Shaping a minibinder against PaaY

The target is the phenylacetic acid degradation protein PaaY from Klebsiella pneumoniae, or possibly one domain of it.

Target sequence: MPIYQIDGLTPVVPEESYVHPTAVLIGDVILGKGVYVGPNASLRGDFGRIVVKDGANIQDNCVMHGFPGQDTVVEEEGHIGHGAILHGCVIGRNALVGMSAVIIDGAVIGENSIVGASAFVKANAEMPANHLIIGSPAKADSHPERTGAGVEKTRYP

The binder is a minibinder of 92 residues, starting from this sequence: GGLKTMADVEAELAKIEKEVAGKSAEELKDLAKELFRRAKAAMTALWELWKANPELRMQYADVPGRLEQAADEMYQKFIDGEVESEAFQPVN

The predicted pose of the binder on its target:
């Protein structure tokens, strides 16, 4: 299992979490409990810290990396689909990141949101909770029915 | 002191690239901690400059990847040469 320490910082992998033998973990990587890290995933905590909180999963071939002082964070129950690239971003609780999506520095994905497959979320984008976020560059879907909030809202000029 | 401009960052990146490429694993063993510190400082300066001047990201988009590649070259040299450094070593 290719786990490496850097400058005294060793990846933290709780017994309750699973890291596939082909995954690479380097340096300042902190996994919570009940985390799954899939085959060929690369979690690089050599510059920015990598944090994957309780119950989250990182699917096959994902890459997590970031700038110093710009941690890459997957909050509790986050689902990171196959081949996604997370670089210096925060993925909110219970959010789903679609396959091959690219989310970069300073971007924040609100809780429970779904980032569509192959979406590109640009730097510093602040995406709302409970939305579908799609496209390249990605935008939050403005349809209120998709948030579960009901449709009582009236558009009035 | 510090790295204040994109020119400063580019010059530091070029120095790091040259030092890593030009040295064996044994030569890098005692330099790795300082090279890593310098790479992190360059990356930090880059990020701060980009936050202050977002348009610079397009102009210097390759700099983060080059810093990562320099670090990876050093890591790979240690692995291939079976050299352990306090700055980087396998855990298992």
């Amino acid at each position: 299992m290719p786990i490496y320490q850097i400058d005294g910082l060793t990846p933290v992998v709780p017994e309750e979490s699973y890291v596939h033998p082909t995954a690479v973990l380097i340096g300042d990587v902190i996994l919570g409990k009940g985390v799954y890290v899939g085959p060929n995933a690369s979690l690089r905590g050599d510059f920015g810290r990598i944090v994957v909180k309780d119950g989250a999963n990182i699917q096959d071939n994902c890459v997590m990396h970031g700038f110093p002082g710009q941690d890459t964070v997957v909050e509790e129950e986050g689902h990171i689909g196959h081949g996604a690239i997370l670089h210096g971003c925060v993925i909110g609780r219970n959010a789903l990141v679609g396959m091959s999506a690219v989310i970069i520095d300073g971007a924040v994905i609100g809780e429970n949101s779904i980032v569509g497959a192959s979406a590109f979320v640009k730097a510093n984008a602040e995406m709302p909770a409970n939305h579908l976020i799609i496209g390249s560059p990605a935008k939050a879907d403005s349809h209120p029915e998709r948030t579960g909030a009901g449709v009582e809202k009236t558009r009035y000029p | 002191g510090g790295l204040k401009t994109m020119a400063d960052v580019e010059a530091e990146l070029a120095k790091i690239e040259k030092e890593v490429a030009g040295k064996s694993a044994e030569e890098l063993k005692d330099l790795a901690k300082e090279l890593f510190r310098r790479a992190k400082a360059a990356m930090t300066a880059l990020w701060e400059l980009w936050k202050a001047n977002p348009e610079l990201r397009m102009q210097y988009a390759d700099v983060p990847g080059r810093l990562e590649q320099a670090a990876d070259e050093m890591y790979q040299k240690f692995i291939d040469g079976e050299v352990e450094s306090e700055a980087f070593q396998p855990v298992n």

The site spans the target's N-terminal stretch, including Tyr4, Gln5, Ile6 and Asp7, and a surface bearing Arg44, Asp46, Phe47, His65, Phe67, Pro68 and Asp105. The binder's second and third helices cover that surface, while a short strand in its tail pairs with the N-terminal stretch.

All structures and binding effects here are model predictions, and experiments might show something different. Each trial changes the binder and is compared with the parent sequence, the best design up to that point.

Trial 1. What does S85L do in the loop before the binder's strand?

Result: Predicted binding is weaker. Ser85 only grazes the target's Gln5, and the leucine variant cannot be placed reliably on the target. So light a contact does not explain the loss, and the serine stays.

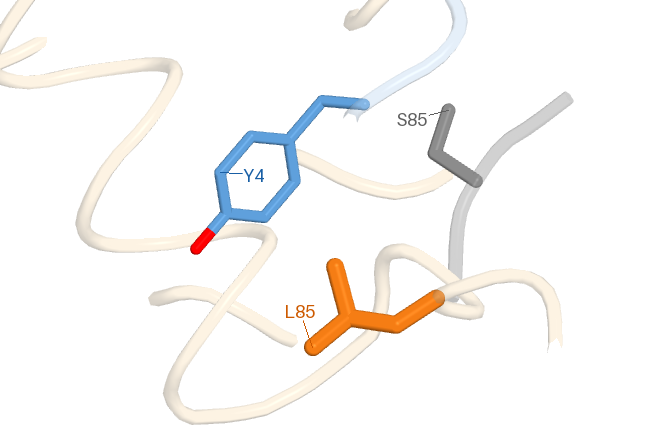
S85L near the target's Tyr4, with the variant laid onto the parent's pose, the old side chain gray, the new one orange and target residues blue. In every panel, a dashed line is a polar contact in that particular model; the discussion ignores those that don't recur across predictions.

Trial 2. How do E86N, A87L and Q89S fare in the loop and strand?

Result: They are predicted to be helpful, and all three enter the parent sequence. Leu87 keeps alanine's backbone hydrogen bond to the target's Asp7, adds one to Gln5, and rests against Ile6 and Asp7. Ser89 preserves the strand pairing with the target's Gln5 and hydrogen-bonds to it where glutamine simply leaned on it. Asn86 loses its link to that residue. Better nonpolar cover of the target's Ile6 may contribute, but no change is isolated.

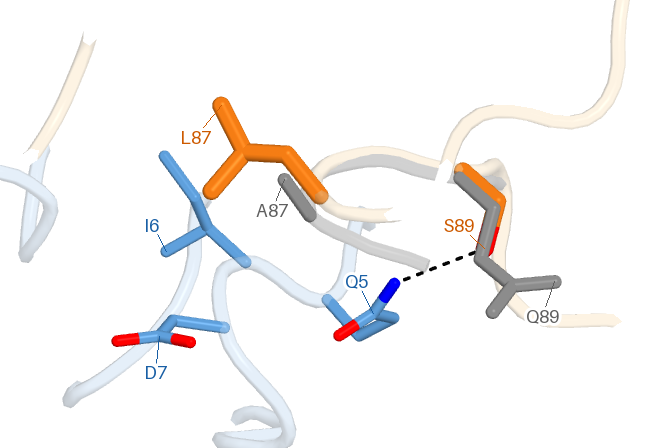
A87L and Q89S beside the target's Gln5, Ile6 and Asp7.

Trial 3. What follows from D72S in the third helix and L87F in the loop?

Result: Computed binding is about the same, so neither is kept. Ser72 trades a salt bridge with the target's Arg44 for a hydrogen bond and removes a negative charge near its Asp46. Phe87 still covers the target's Ile6 and Asp7, while a backbone bond to Gln5 shifts from binder position 87 to Asn86. These exchanges may balance out.

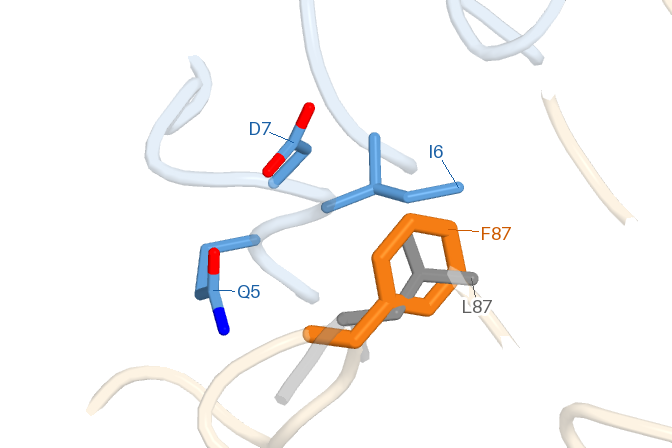
L87F with the target's Gln5, Ile6 and Asp7.

Trial 4. What about F36H in the second helix, together with D72R?

Result: The pair comes out ahead in the prediction and is carried forward. Phe36 lies against the target's Ile6, Asp46 and Phe47, whereas His36 hydrogen-bonds to the backbone of Asp46. Arg72 ends the like-charge pairing with the target's Asp46, but turns the salt bridge with Arg44 into another such pairing. Histidine's polar ring is a plausible source of the gain, though the changes are not separated.

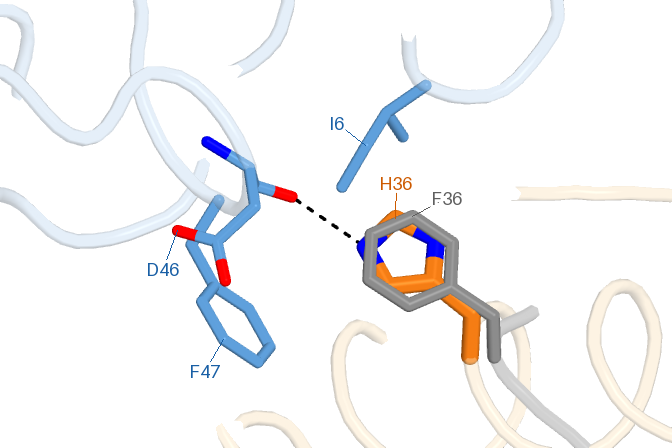
F36H near the target's Ile6, Asp46 and Phe47.

Trial 5. How does M43F affect the second helix's fit?

Result: This is a predicted loss, and methionine stays. Both side chains touch the target's Phe47, Phe67 and Pro68, so the contacts offer no clear explanation. A flexible chain may settle among these rings more easily than a rigid ring can.

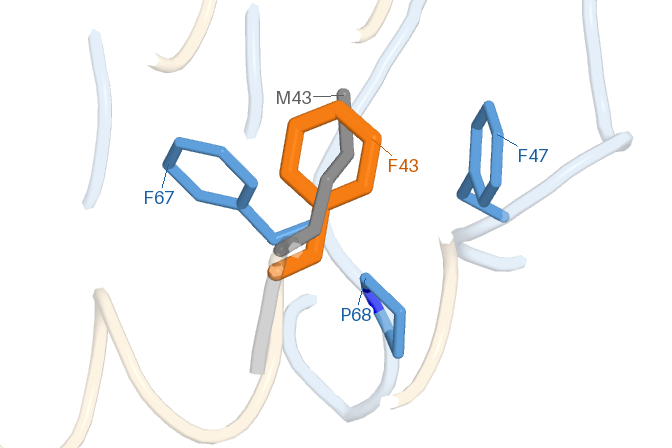
M43F among the target's Phe47, Phe67 and Pro68.

Trial 6. What happens with S89L in the strand?

Result: The change is predicted to be harmless but brings no gain, and is not kept. Leu89 replaces serine's extra hydrogen bond to the target's Gln5 with side-chain packing, and the backbone pairing survives. That pairing probably matters more than the side chain here.

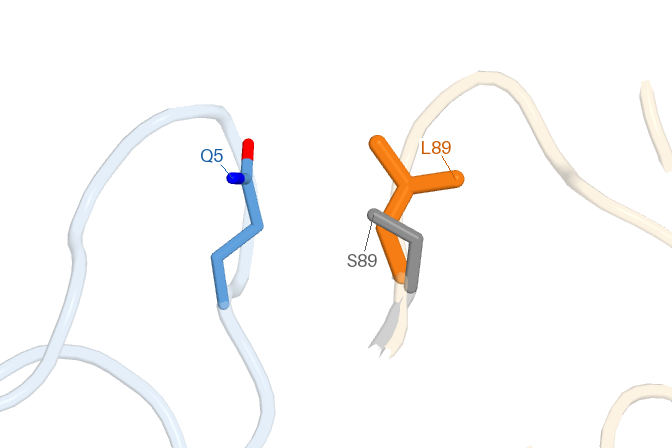
S89L next to the target's Gln5.

Trial 7. What does P64M do in the third helix?

Result: Computed binding goes up, and Met64 joins the parent sequence. Like proline, it touches the target's Phe67. Elsewhere, binder Tyr60 gains a hydrogen bond to the target's Asp105, Trp50 meets its Ala123 and His36 meets its Phe47, while Met43 leaves its Phe67. Methionine restores the backbone NH that proline lacks and reaches farther, which may help the helices settle.

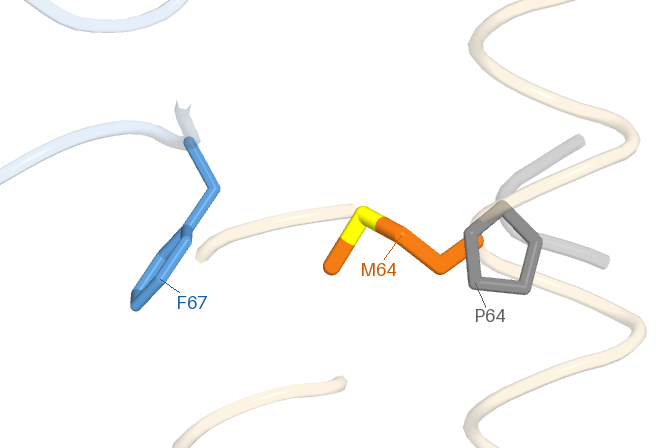
P64M beside the target's Phe67.

Trial 8. How does the binder respond to W50F in the second helix and L87W in the loop?

Result: Predicted binding hardly moves, and the parent sequence stands. The smaller Phe50 keeps contact with the target's Ala123 but loses Asn124. Trp87 covers the target's Ile6 and Asp7 as leucine does, without the backbone bond to Gln5. Extra bulk there seems tolerated, with no evident reward.

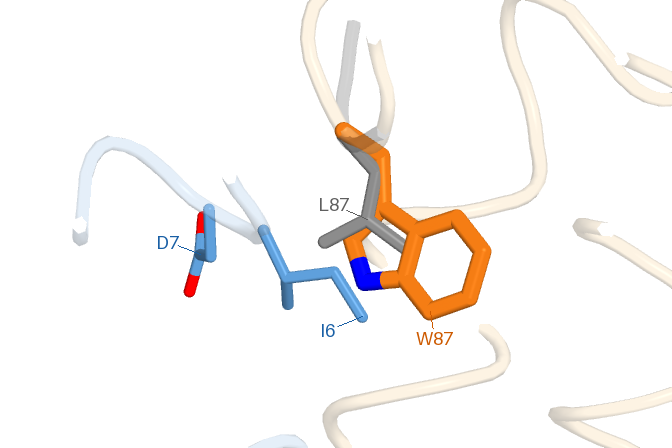
L87W against the target's Ile6 and Asp7.

Trial 9. What comes of A39P and Y75R in the helices, with P90D in the strand?

Result: The predicted loss is large, and all are dropped. In the parent sequence, Ala39 touches the target's Phe47, Tyr75 contacts its Ile6 and Asp46, and Pro90 rests on its Tyr4. The variant has no dependable bound position. Proline could distort the helix, and the new charges could suit these partly nonpolar spots poorly, but blame cannot be assigned.

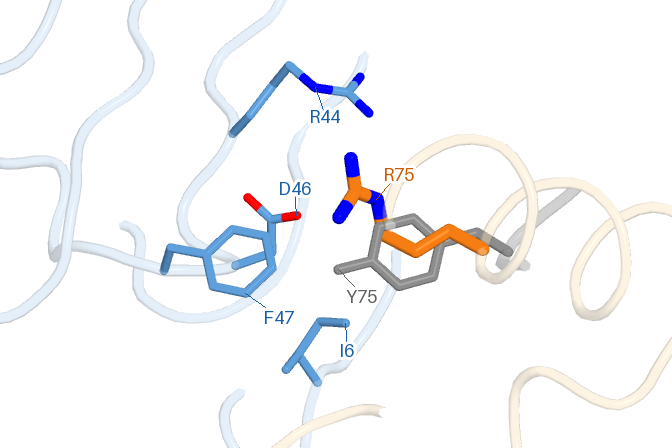
Y75R, with the variant laid onto the parent's pose, near the target's Ile6, Arg44, Asp46 and Phe47.

Trial 10. What about E68S and Y75N in the third helix, plus N92M at the C-terminus?

Result: The set comes out behind in the prediction and is discarded. Binder Glu68 lies against the target's His65 and hydrogen-bonds to its His87, while serine only brushes its His65 and Phe67. Asn75 loses the target's Asp46 and scarcely reaches Ile6. Met92 adds contact with the target's Ile3, apparently too little to offset the shortened side chains.

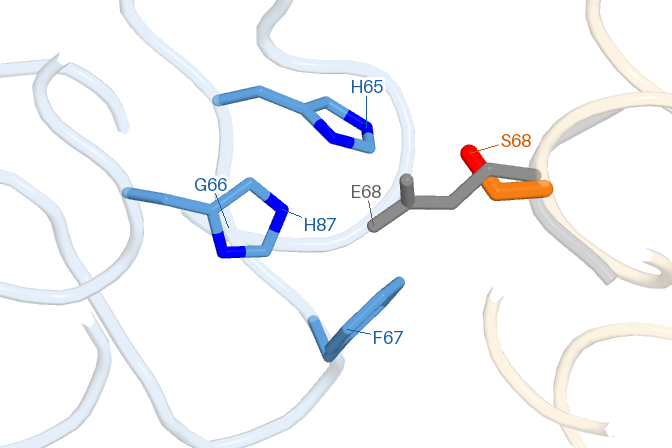
E68S near the target's His65, Gly66, Phe67 and His87.

Trial 11. What does Y75N do alone?

Result: Predicted binding is much weaker, so tyrosine stays. Its ring lies against the target's Ile6 and Asp46, and it also hydrogen-bonds to Asp46. Asparagine, though polar, seems too short for either job. The milder loss in trial 10 suggests that the other changes there compensate in part.

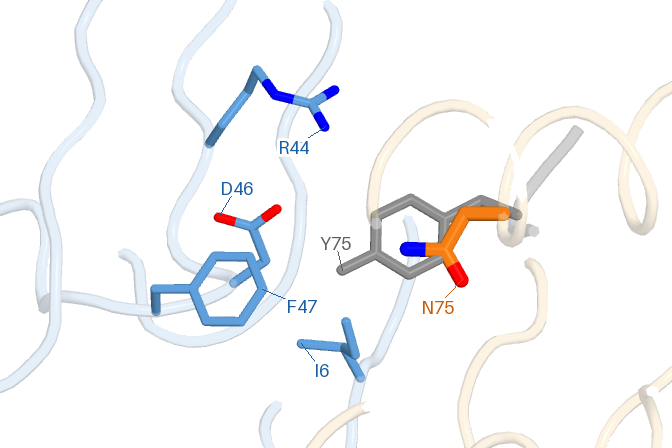
Y75N with the target's Ile6, Arg44, Asp46 and Phe47.

Trial 12. How do L87V and F88N fare where the loop meets the strand?

Result: Computed binding drops sharply, and neither is kept. Leu87 and Phe88 together cover the target's Tyr4, Ile6 and Asp7, and without them the model finds no convincing placement. A shorter branch and a polar amide probably strip away nonpolar cover, though their shares are unknown.

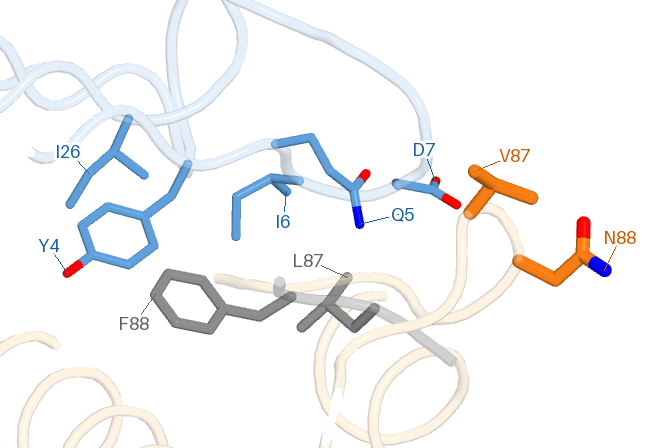
L87V and F88N, with the variant laid onto the parent's pose, near the target's Tyr4, Gln5, Ile6, Asp7 and Ile26.

Trial 13. What follows from R72G in the third helix and N86E in the loop?

Result: This is a predicted gain, and both enter the parent sequence. Gly72 hardly meets the target's Arg44, but it removes the positive charge beside it. Glu86, the starting residue, recovers a backbone hydrogen bond to the target's Gln5. Either less repulsion or the restored bond could be responsible.

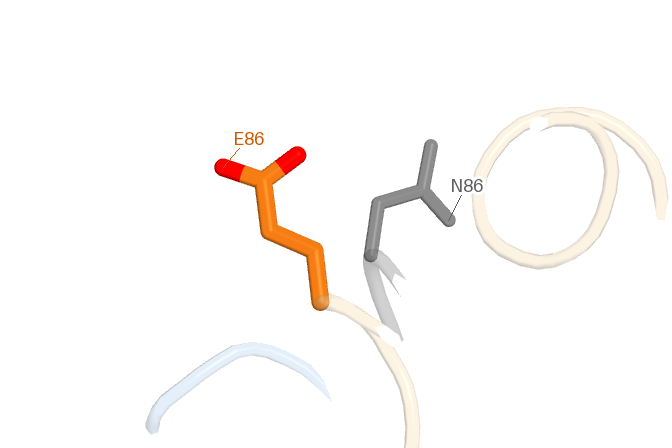
N86E, with no target residue close enough to be drawn.

Trial 14. What do K40W in the second helix and P90R in the strand do?

Result: The prediction is essentially level, so both are left out. Trp40 touches the target's Phe47 and Pro68 just as lysine does. Arg90 keeps contact with the target's Tyr4 and adds Pro2, while binder Asn92 gains hydrogen bonds to the backbone of the target's Met1 and Ile3. Added contacts need not mean stronger predicted binding.

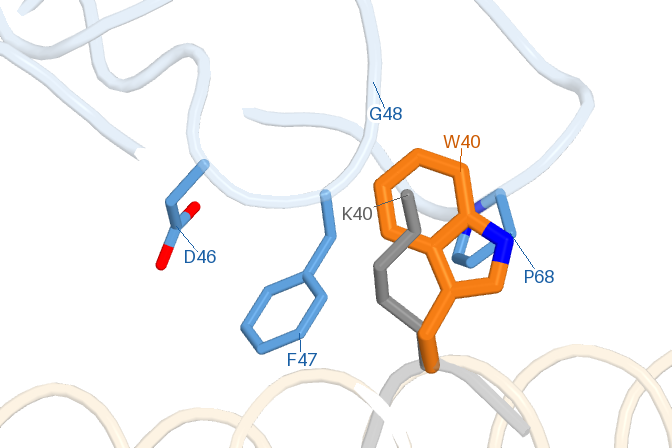
K40W near the target's Asp46, Phe47, Gly48 and Pro68.

Trial 15. How does E68D fare in the third helix?

Result: It is predicted to be harmful, and glutamate stays. Aspartate keeps the charge, the backbone hydrogen bond involving the target's Arg44 and the contact with its His65. However, it hydrogen-bonds to the target's His65 in place of His87, and binder Trp47 loses touch with the target's Gln70. Glutamate's extra carbon appears to supply useful reach.

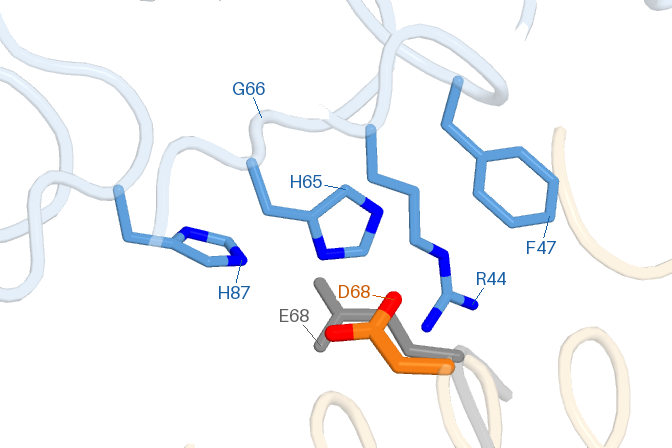
E68D with the target's Arg44, Phe47, His65, Gly66 and His87.

Trial 16. What happens when H36F and L87A restore the starting residues?

Result: The variant falls far behind in the prediction and is rejected. Phe36 touches the target's Ile6 but loses the Asp46 hydrogen bond and the Phe47 contact. Ala87 retains only its backbone bond to the target's Asp7, and binder Lys33 loses its salt bridge to that residue. This supports His36 and Leu87 as a pair, without showing which matters more.

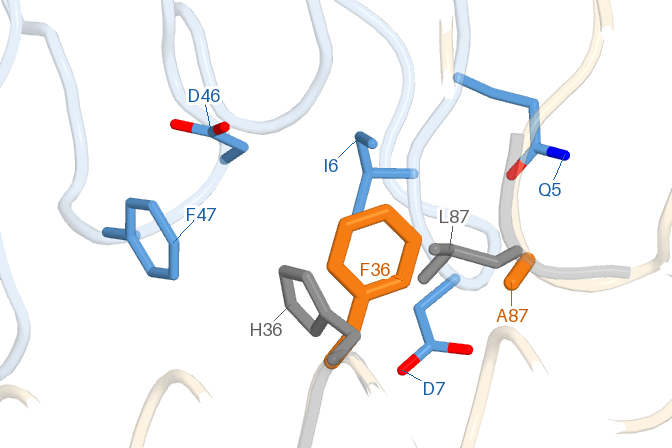
L87A and H36F near the target's Gln5, Ile6, Asp7, Asp46 and Phe47.

The best design overall comes from trial 13 and carries F36H, P64M, D72G, A87L and Q89S relative to the start. Its predicted binding is much stronger than the starting design's, and its interface is modelled with confidence.

Final sequence: GGLKTMADVEAELAKIEKEVAGKSAEELKDLAKELHRRAKAAMTALWELWKANPELRMQYADVMGRLEQAAGEMYQKFIDGEVESELFSPVN

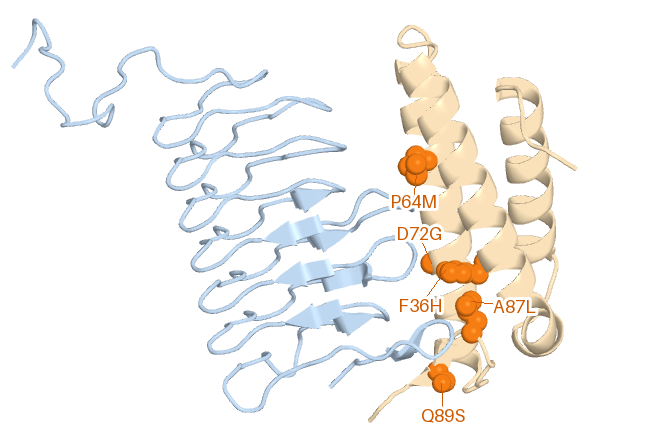
The whole final complex, with the target pale blue, the binder pale orange and side chains that differ from the start as orange spheres.

Along the target's N-terminal stretch, the predictions favor backbone pairing through binder positions 87, 89 and 91, with sizeable nonpolar side chains at 87 and 88 covering Tyr4 and Ile6. Position 89 accepts serine or leucine. Around the target's Asp46, they favor rings that also form hydrogen bonds: Tyr75, which has the clearest individual support, and probably His36.

The target's Phe47, Phe67 and Pro68 are best served in these models by flexible methionines at binder positions 43 and 64. Binder position 68 favors a glutamate long enough to reach the target's His87, and position 72 does well uncharged, though it is never changed alone.

The predictions discourage leucine at binder position 85, phenylalanine at 43, shorter side chains at 68 or 75, shrinking 87 and 88 together, and combining a helix proline at 39 with charges at 75 and 90.